The target was a MoaD/ThiS family protein from Xanthomonadaceae.

Target sequence: MDRKEDGAAASAPSLADVVVLIPSGLRRFTGQAGSVDVQAETVGQALRLISDQYPLLRTQMFAGDQQLRRFINVFLNSKDIRFLQQEQTPLRPQDVITILPAIAGG

Starting nanobody binder, numbered sequentially along the chain: QVQLQESGGGLVQPGGSLRLSCAASGSITSNNRVGWYRQAPGKQREPVAISLTIAFLLYAEPVKGRFTISRDNAQNKVYLQMNSLKPEDTAVYYCWLLDVITERDSWGQGTQVTVSS

The predicted pose of the binder on its target:
């Protein structure tokens, strides 16, 4: 019976199935995929998983010290992660990560 | 490197308004992101408003609907209109500019905003 709801177990970190949207200007580095599904606990982990899967995308997103390039914007559900917990921002199932490289005005 | 200088800070009562201005020593172009950060005593500097382009504006949740960032590229100025100010908005406010081509950012020296009765 029971399954109980050990409510405490619900707080443990876990992998979430999320999608990463790839803007058109970067799709040549993902084989023209417009989105990539990943399982990850945080935004940073998701970005590392995608960069491992697509090494050419990695060179566009990260500097040589593994730091995300300053002109890359990363959004979680339409919120810029600079206003959240940056790469440590936790993910929930069905979250959407959007990568926006340089956004020139106009 | 672009130099930034803020002005417009001061003491204001809760509910009041202030307009911060940031003058840039060089041209602000479409390759620049600009923004305002703030730092309260004992806390880390945090973003308040960022203009990714002239039309793509981002705000921290506590200031949405109360603060408005704008920029005047022709005058090399960035503004922050702050309305309905609260004591929690008390901080040093810093102008920020990122050149996306060189990946260099510039910071102003900061202007104090104090919201107190």
């Amino acid at each position: 019976m029971d399954r109980k709801e050990d409510g405490a177990a619900a707080s443990a970190p876990s992998l979430a199935d999320v999608v990463v949207l790839i803007p058109s200007g970067l799709r040549r580095f993902t084989g023209q995929a417009g989105s990539v599904d990943v399982q990850a606990e945080t935004v940073g982990q998701a970005l590392r998983l995608i960069s491992d899967q697509y090494p050419l995308l990695r060179t566009q997103m990260f500097a040589g010290d593994q730091q995300l390039r300053r002109f890359i914007n990363v959004f979680l559900n339409s919120k810029d992660i600079r206003f959240l917990q940056q790469e440590q921002t936790p993910l929930r199932p069905q979250d959407v990560i959007t990568i926006l490289p340089a956004i020139a005005g106009g | 490197q672009v130099q930034l200088q803020e002005s417009g800070g001061g003491l204001v009562q809760p509910g009041g308004s202030l307009r911060l201005s940031c003058a840039a020593s060089g041209s602000i172009t479409s390759n620049n992101r600009v923004g305002w950060y703030r730092q309260a005593p004992g806390k880390q500097r945090e973003p308040v408003a960022i203009s990714l382009t002239i039309a793509f504006l981002l705000y921290a949740e506590p200031v949405k609907g109360r603060f408005t960032i704008s920029r005047d590229n022709a005058q090399n100025k960035v503004y922050l209109q702050m309305n309905s100010l609260k004591p929690e908005d008390t901080a040093v406010y810093y102008c920020w500019l990122l050149d996306v081509i060189t990946e260099r950012d510039s910071w102003g020296q900061g202007t104090q905003v104090t919201v107190s009765s």

All structures were computed models of the complex, and all binding outcomes were predictions drawn from them, not measurements.

## Variant 1: Leu98Ile

Leu98, in the binder's CDR3, lay against target Arg70. The Leu98Ile form was predicted to grip the target far less tightly, and the starting design remained the running best. No reliable complex emerged. Isoleucine matches leucine in size but branches nearer the backbone, which suggested that shape mattered here beyond simple hydrophobicity.

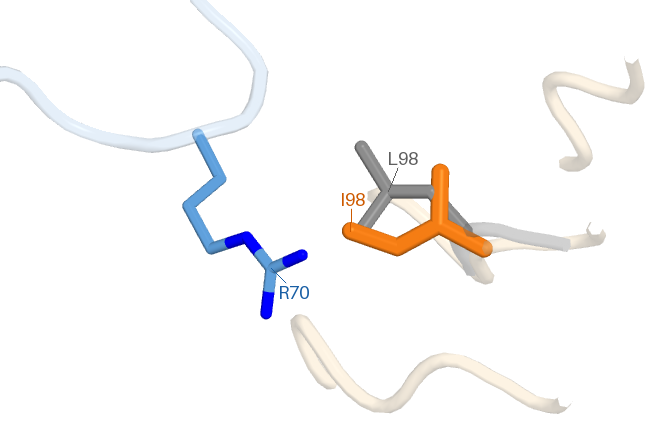
Leu98Ile beside target Arg70, with the old side chain in gray, the new one in orange and the target in blue. Dashes in these pictures mark polar contacts in a single prediction; the discussion ignores those that don't recur across predictions.

## Variant 2: Ser30Asp and Val100Leu

Binder Ser30 in CDR1 grazed target Ile103 and Gly105, while Val100 in CDR3 rested on target Phe71. Ser30Asp with Val100Leu yielded a binder expected to hold the target more firmly, and it became the running best.

Asp30 made no lasting contact, and Leu100 stayed on Phe71. The backbone of binder Glu103 gained a hydrogen bond to target Arg70, while binder Arg33 lost its bond to the Phe71 backbone. The longer leucine may have fitted the aromatic ring better, although the edits were not separated.

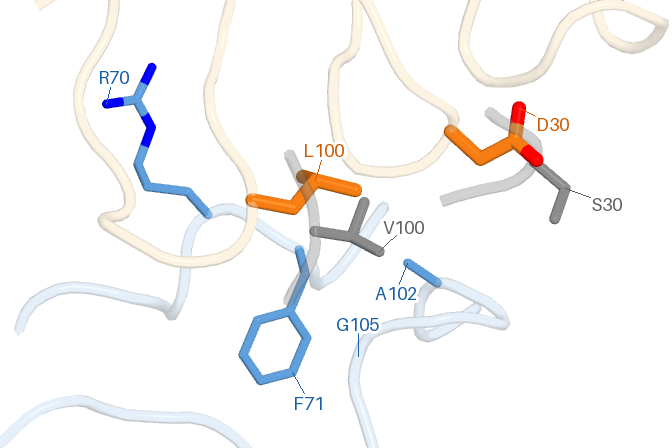
Val100Leu and Ser30Asp with target Arg70, Phe71, Ala102 and Gly105.

## Variant 3: Arg33Gln and Leu98Glu

Binder Arg33 in CDR1 hydrogen-bonded to target Asn73 and sat near the like charge of target Arg82; Leu98 contacted target Arg70. With Arg33Gln and Leu98Glu introduced, the running best remained by far the better predicted binder. The variant could not be placed with confidence. Glutamate might in principle pair with Arg70, but losing leucine's nonpolar contact may have cost more.

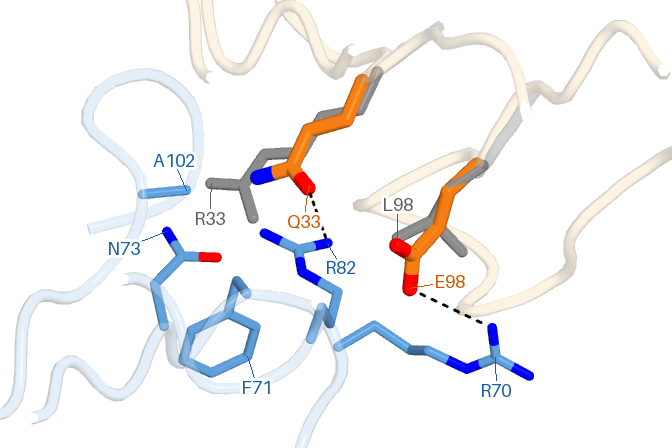
Arg33Gln and Leu98Glu with target Arg70, Phe71, Asn73 and Arg82.

## Variant 4: Leu100Val and Arg104Glu

In the binder's CDR3, Leu100 touched target Phe71, and Arg104 had no persistent partner on the target. Checked in silico, Leu100Val with Arg104Glu looked like a downgrade and was not kept.

Val100 still reached Phe71, and Glu104 remained unengaged. Binder Pro47 gained contact with target Arg82, but the bond from the binder's Glu103 backbone to target Arg70 disappeared. This fitted a preference for leucine over valine, though the charge reversal could also have contributed.

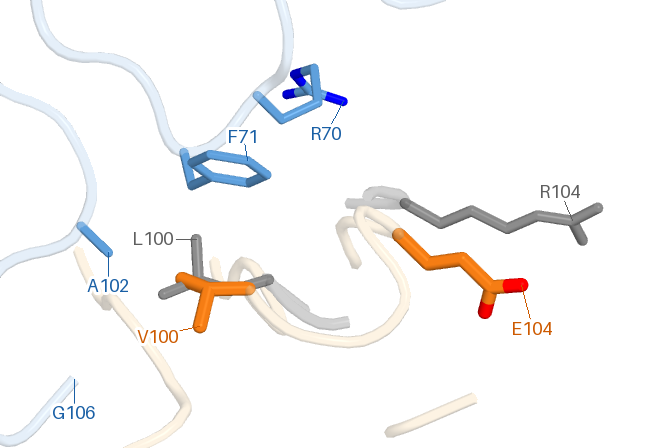
Leu100Val and Arg104Glu with target Arg70, Phe71, Ala102 and Gly106.

## Variant 5: Arg33Gln, Leu58Lys and Leu100Ile

Binder Arg33 bonded to target Asn73 close to target Arg82, Leu58 in CDR2 lay against target Asp80 and Phe83, and Leu100 met target Phe71. Predicted affinity following Arg33Gln, Leu58Lys and Leu100Ile turned out higher, and all three edits entered the running best.

Gln33 hydrogen-bonded to both Asn73 and Arg82, plausibly turning a repulsion into an attraction. Lys58 lay along target Phe75 and Phe83 and bonded to the backbone of target Ser78, an arrangement suited to a hydrocarbon chain ending in an amine. Ile100 contacted target Ala102 instead of Phe71. Elsewhere, binder Phe56 gained contact with Phe75, and the binder's Glu103 backbone lost its bond to target Arg70. No single edit could be credited.

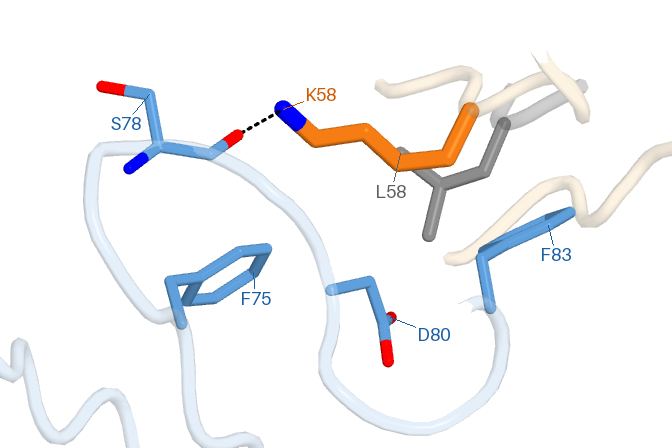
Leu58Lys with target Phe75, Ser78, Asp80 and Phe83.

## Variant 6: Gln33Met and Glu103Asp

Binder Gln33 bonded to target Asn73 and Arg82. Glu103 in CDR3 lay along the target loop from Arg69 to Phe71, forming a salt bridge with Arg69 and a hydrogen bond to the Arg70 backbone. In brief, the prediction for Gln33Met with Glu103Asp was much worse, and both were dropped.

Modelling found no convincing binding mode. Methionine cannot reproduce glutamine's hydrogen bonds, and aspartate may have been too short to reach the loop.

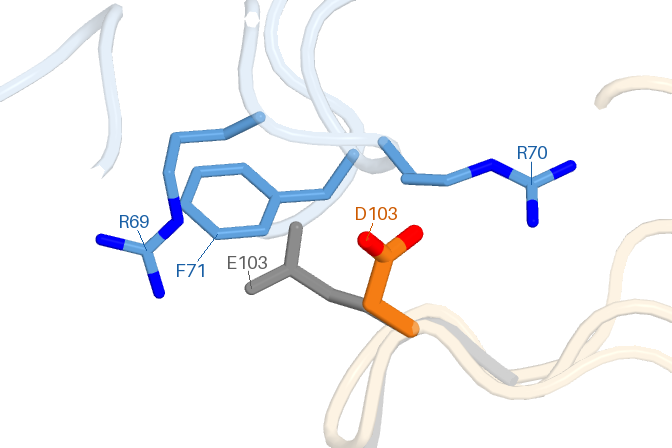
Glu103Asp, laid onto the earlier design's pose, with target Arg69, Arg70 and Phe71.

## Variant 7: Leu52Ile, Phe56Tyr and Leu98Ser

Leu52 and Phe56 in the binder's CDR2 touched target Asn73 and Phe75, respectively, and Leu98 touched target Arg70. The form carrying Leu52Ile, Phe56Tyr and Leu98Ser was predicted to bind much less tightly and was set aside. Its position on the target was uncertain. Serine removed most of the nonpolar side chain at position 98, a plausible cause, but the milder CDR2 edits could not be excluded.

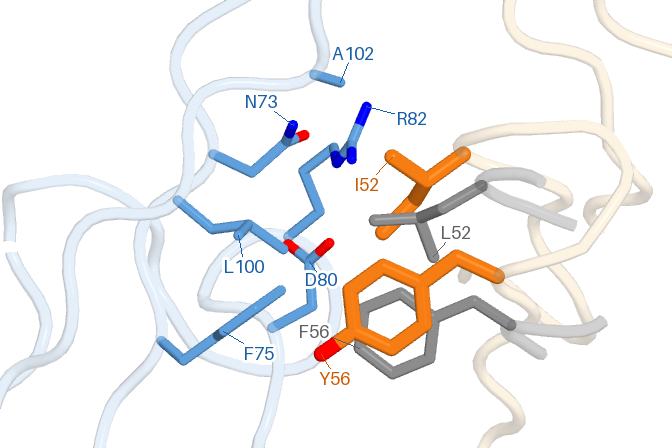
Leu52Ile and Phe56Tyr with target Asn73, Phe75, Asp80 and Arg82.

## Variant 8: Ile50Leu and Leu98Phe

Binder Ile50 in CDR2 sat against Arg82 and Phe83 in a target helix, while Leu98 met target Arg70. Ile50Leu with Leu98Phe yielded a binder with a far weaker computed grip than the running best, which was retained. No dependable contacts could be assigned. Both edits preserved hydrophobicity, so altered branching or added bulk was the likelier problem.

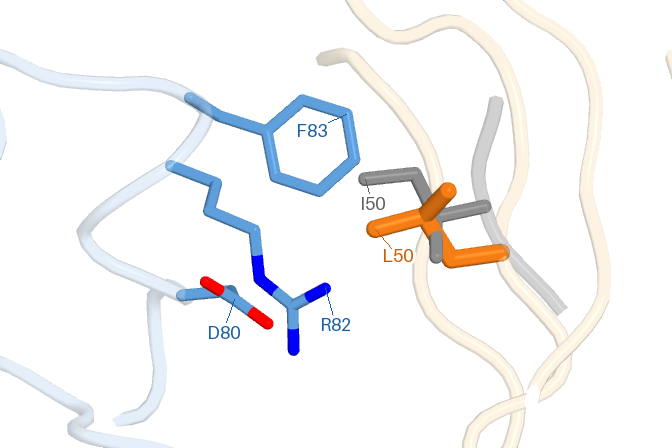
Ile50Leu with target Asp80, Arg82 and Phe83.

## Variant 9: Leu52Arg and Tyr59Leu

In the binder's CDR2, Leu52 contacted target Asn73, and Tyr59 only brushed target Phe83. Once Leu52Arg and Tyr59Leu were applied, the running best stayed well ahead in predicted binding. The variant had no well-defined placement. Arginine may have brought unwelcome bulk and positive charge near target Arg82, or Tyr59 may have supported the binder's own structure.

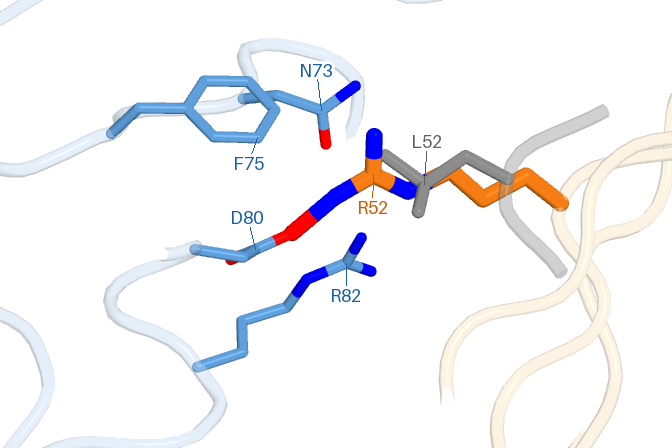
Leu52Arg with target Asn73, Phe75, Asp80 and Arg82.

## Variant 10: Gln33Lys and Tyr59Trp

Binder Gln33 linked target Asn73 and Arg82, while Tyr59 made marginal contact with target Phe83. In silico, Gln33Lys with Tyr59Trp appeared to be a large downgrade and was discarded. The modelled complex was unreliable. Lysine returned a positive charge near Arg82, but earlier designs had accommodated arginine there, so lost hydrogen bonds or the bulky tryptophan may also have mattered.

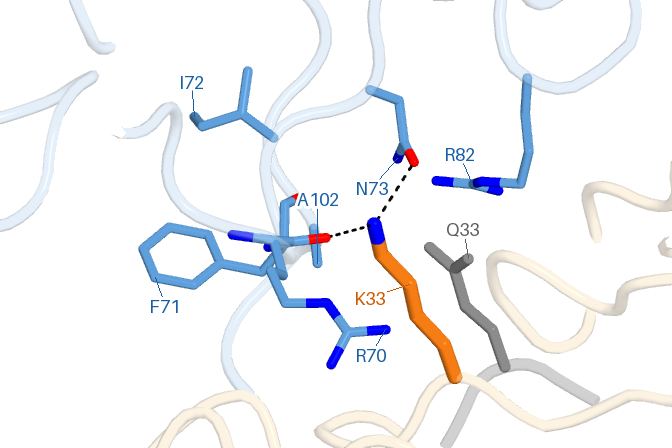
Gln33Lys with target Phe71, Asn73 and Arg82.

## Variant 11: Glu103Lys

Binder Glu103 paired with target Arg69, bonded to the target's Arg70 backbone and touched its Phe71. Computed affinity after Glu103Lys was far lower, so glutamate stayed. No credible docking arrangement was found. The charge reversal probably replaced a salt bridge with repulsion from the loop's arginines.

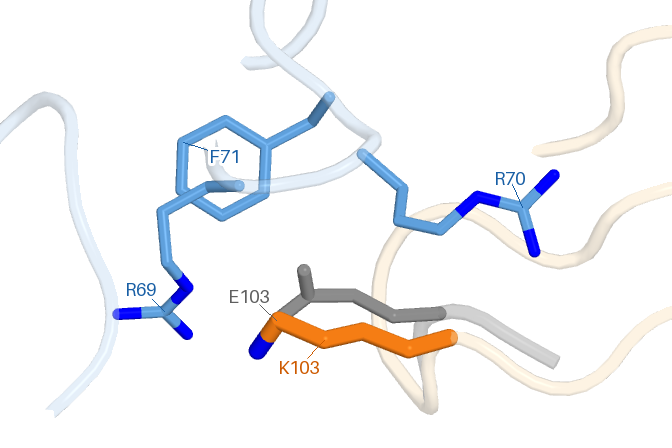
Glu103Lys, superimposed on the earlier design's pose, with target Arg69, Arg70 and Phe71.

## Variant 12: Ile100Arg

Binder Ile100 rested on target Ala102. The predicted verdict on Ile100Arg was far worse, leaving the running best unchanged. The new contacts could not be resolved, but a long, charged side chain was probably ill suited to the nonpolar patch formed by target Phe71, Ala102 and Ile103.

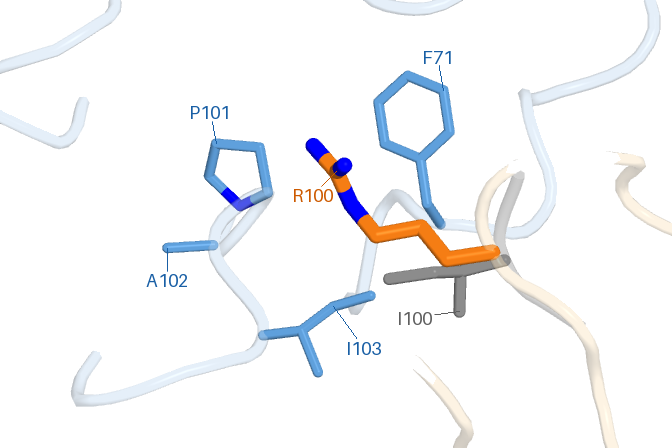
Ile100Arg with target Phe71, Pro101, Ala102 and Ile103.

## Variant 13: Leu52Ser, Ile100Asp and Asp105Asn

Binder Leu52 touched target Asn73, Ile100 touched target Ala102, and Asp105 in CDR3 formed a salt bridge with target Arg70. The form with Leu52Ser, Ile100Asp and Asp105Asn was expected to grip far more loosely and was not carried forward. It gave no trustworthy complex. The edits removed both hydrophobic surface and the charge that paired with Arg70, and either loss could have been responsible.

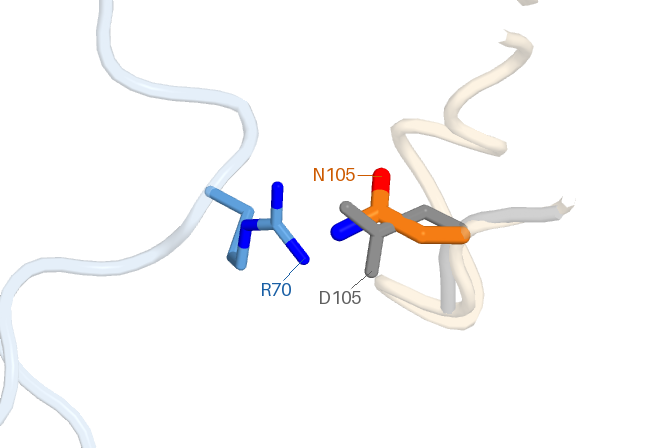
Asp105Asn, laid onto the earlier design's pose, with target Arg70.

## Variant 14: Ile100Val and Ile101Met

Binder Ile100 contacted target Ala102, whereas its CDR3 neighbor Ile101 had no stable target contact. Ile100Val with Ile101Met yielded a binder predicted to hold about as firmly as the running best, which was kept. Val100 still touched Ala102, and Met101 did not engage the target. The smaller branched side chain apparently sufficed for that contact.

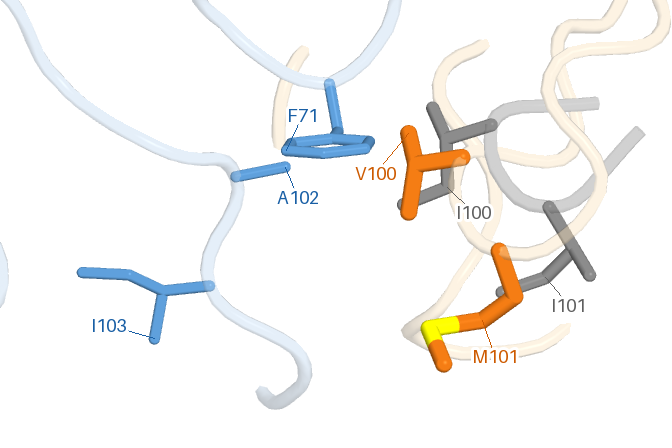
Ile100Val and Ile101Met with target Phe71, Ala102 and Ile103.

## Variant 15: Ile100Leu

Binder Ile100 lay against target Ala102. With Ile100Leu in place, the running best was outperformed in predicted binding, and this variant replaced it.

Leu100 kept the Ala102 contact and also reached target Phe71 and Ile103. Because leucine branches farther from the backbone, it probably spread more fully over this nonpolar patch. This isolated edit also suggested that variant 5 had improved despite its isoleucine.

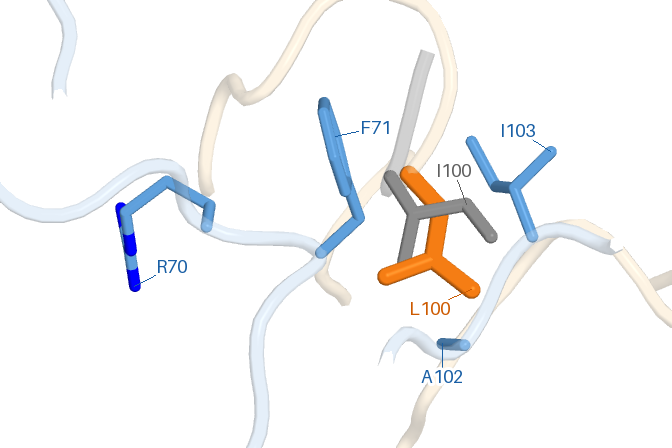
Ile100Leu with target Arg70, Phe71, Ala102 and Ile103.

## Variant 16: Ile50Arg, Phe56Asp and Asp105Ser

Binder Ile50 met target Arg82 and Phe83, Phe56 lay on target Phe75, and Asp105 paired with target Arg70. Assessed computationally, Ile50Arg, Phe56Asp and Asp105Ser together looked like a severe downgrade and were rejected. The binding geometry was left uncertain. Possible causes included positive charge beside Arg82, loss of aromatic packing and loss of the salt bridge.

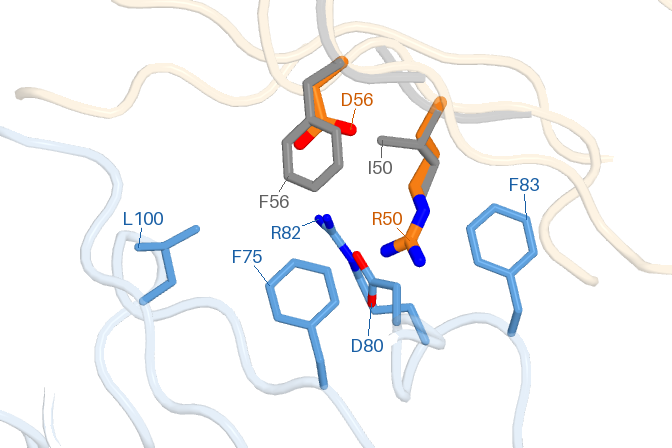
Ile50Arg and Phe56Asp, overlaid on the earlier design's pose, with target Phe75, Asp80, Arg82 and Phe83.

## Variant 17: Leu52Val, Leu100Ile and Asp105Val

Binder Leu52 now touched target Asn73 and Phe75, Leu100 covered target Phe71, Ala102 and Ile103, and Asp105 bridged to target Arg70. Modelled affinity following Leu52Val, Leu100Ile and Asp105Val proved much lower, and none was retained. The variant did not settle into a reliable complex. Since Ile100 had been accommodated before, the shorter side chain at 52 or the lost charge at 105 probably contributed.

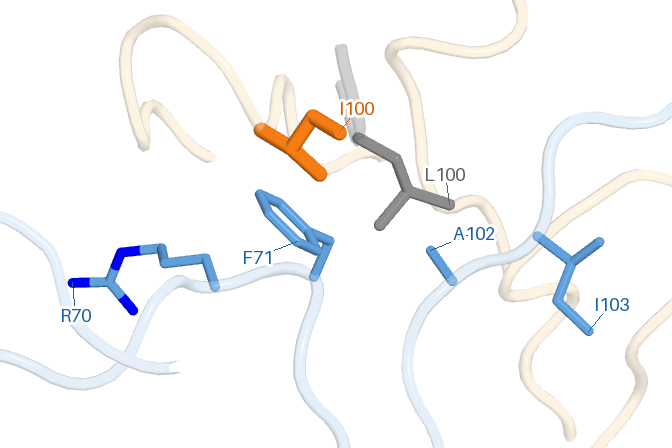
Leu100Ile with target Arg70, Phe71, Ala102 and Ile103.

## Variant 18: Phe56Trp, Lys58Ser and Glu103Trp

Binder Phe56 contacted target Phe75; Lys58 engaged target Phe75, Phe83 and the Ser78 backbone; and Glu103 held the target's Arg69 to Phe71 loop. In short, predicted binding with Phe56Trp, Lys58Ser and Glu103Trp was far worse, and the running best stood. No clear interface was obtained. Serine lacked lysine's reach and tryptophan could not form the Arg69 salt bridge, either of which might explain the loss, as might crowding by the larger rings.

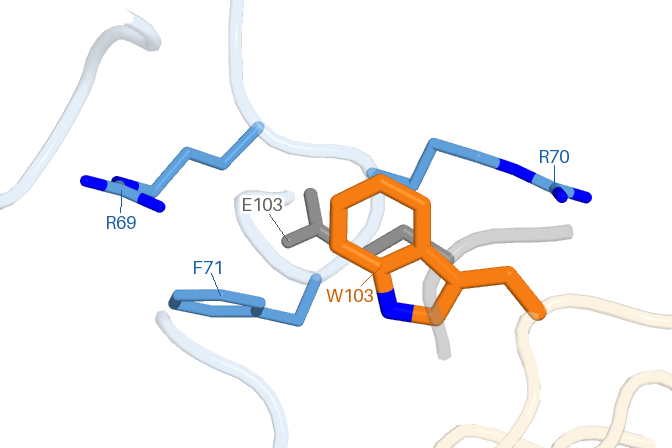
Glu103Trp with target Arg69, Arg70 and Phe71.

## Variant 19: Ile50Gln, Lys58Gln and Glu103Asp

Binder Ile50 touched target Arg82 and Phe83, Lys58 spanned target Phe75, Ser78 and Phe83, and Glu103 paired with target Arg69. The form bearing Ile50Gln, Lys58Gln and Glu103Asp was predicted to grip much less tightly and was not adopted. Its placement was doubtful. The glutamines may have weakened packing around Phe83, and aspartate may again have fallen short of the loop, although Glu103Asp was never tested alone.

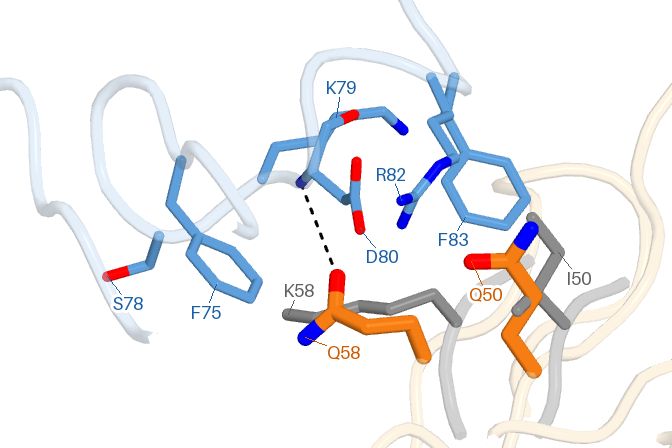
Lys58Gln and Ile50Gln with target Phe75, Ser78, Arg82 and Phe83.

## The final design

Variant 15 was the overall best, differing from the start by Ser30Asp, Arg33Gln, Leu58Lys and Val100Leu. It was predicted to bind far better than the starting design, with moderate confidence in the modelled interface.

Final binder sequence: QVQLQESGGGLVQPGGSLRLSCAASGSITDNNQVGWYRQAPGKQREPVAISLTIAFLKYAEPVKGRFTISRDNAQNKVYLQMNSLKPEDTAVYYCWLLDLITERDSWGQGTQVTVSS

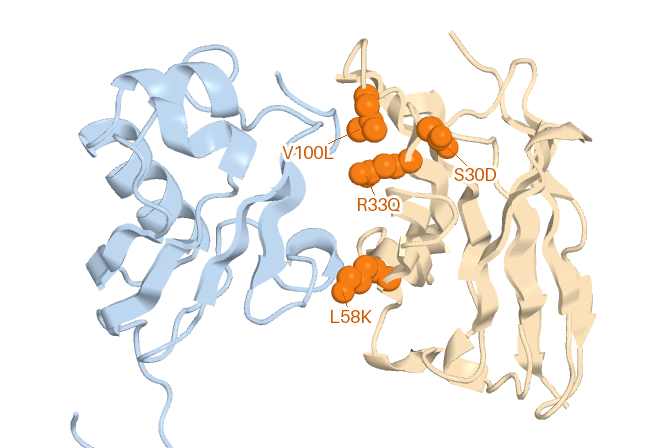
The final complex, with the target in pale blue, the binder in pale orange and side chains that differ from the start as orange spheres.

## What the predictions favored

At the target's Arg69 and Arg70, the predictions favored acidic CDR3 partners, Glu103 and Asp105, with binder Leu98 packed alongside. Single edits argued against lysine at 103 and isoleucine at 98, whereas support for Asp105 came only from its salt bridge and from combined edits. At binder position 100 they favored leucine, which covered target Phe71, Ala102 and Ile103, over isoleucine or valine and especially over arginine.

Around target Asn73, Phe75, Arg82 and Phe83, the favored binder offered a neutral hydrogen-bonding Gln33, nonpolar Ile50, Leu52 and Phe56, and a Lys58 long enough to reach the backbone of target Ser78. Framework Pro47 and Ala60 added contact with Phe83. None of these positions was tested alone, so these preferences were less certain.

Overall, the predictions argued against placing positive charge beside the target's arginines, removing their acidic partners, or putting polar groups in place of the nonpolar side chains at binder positions 50, 52, 56, 98 and 100. They also cautioned against treating leucine and isoleucine as interchangeable.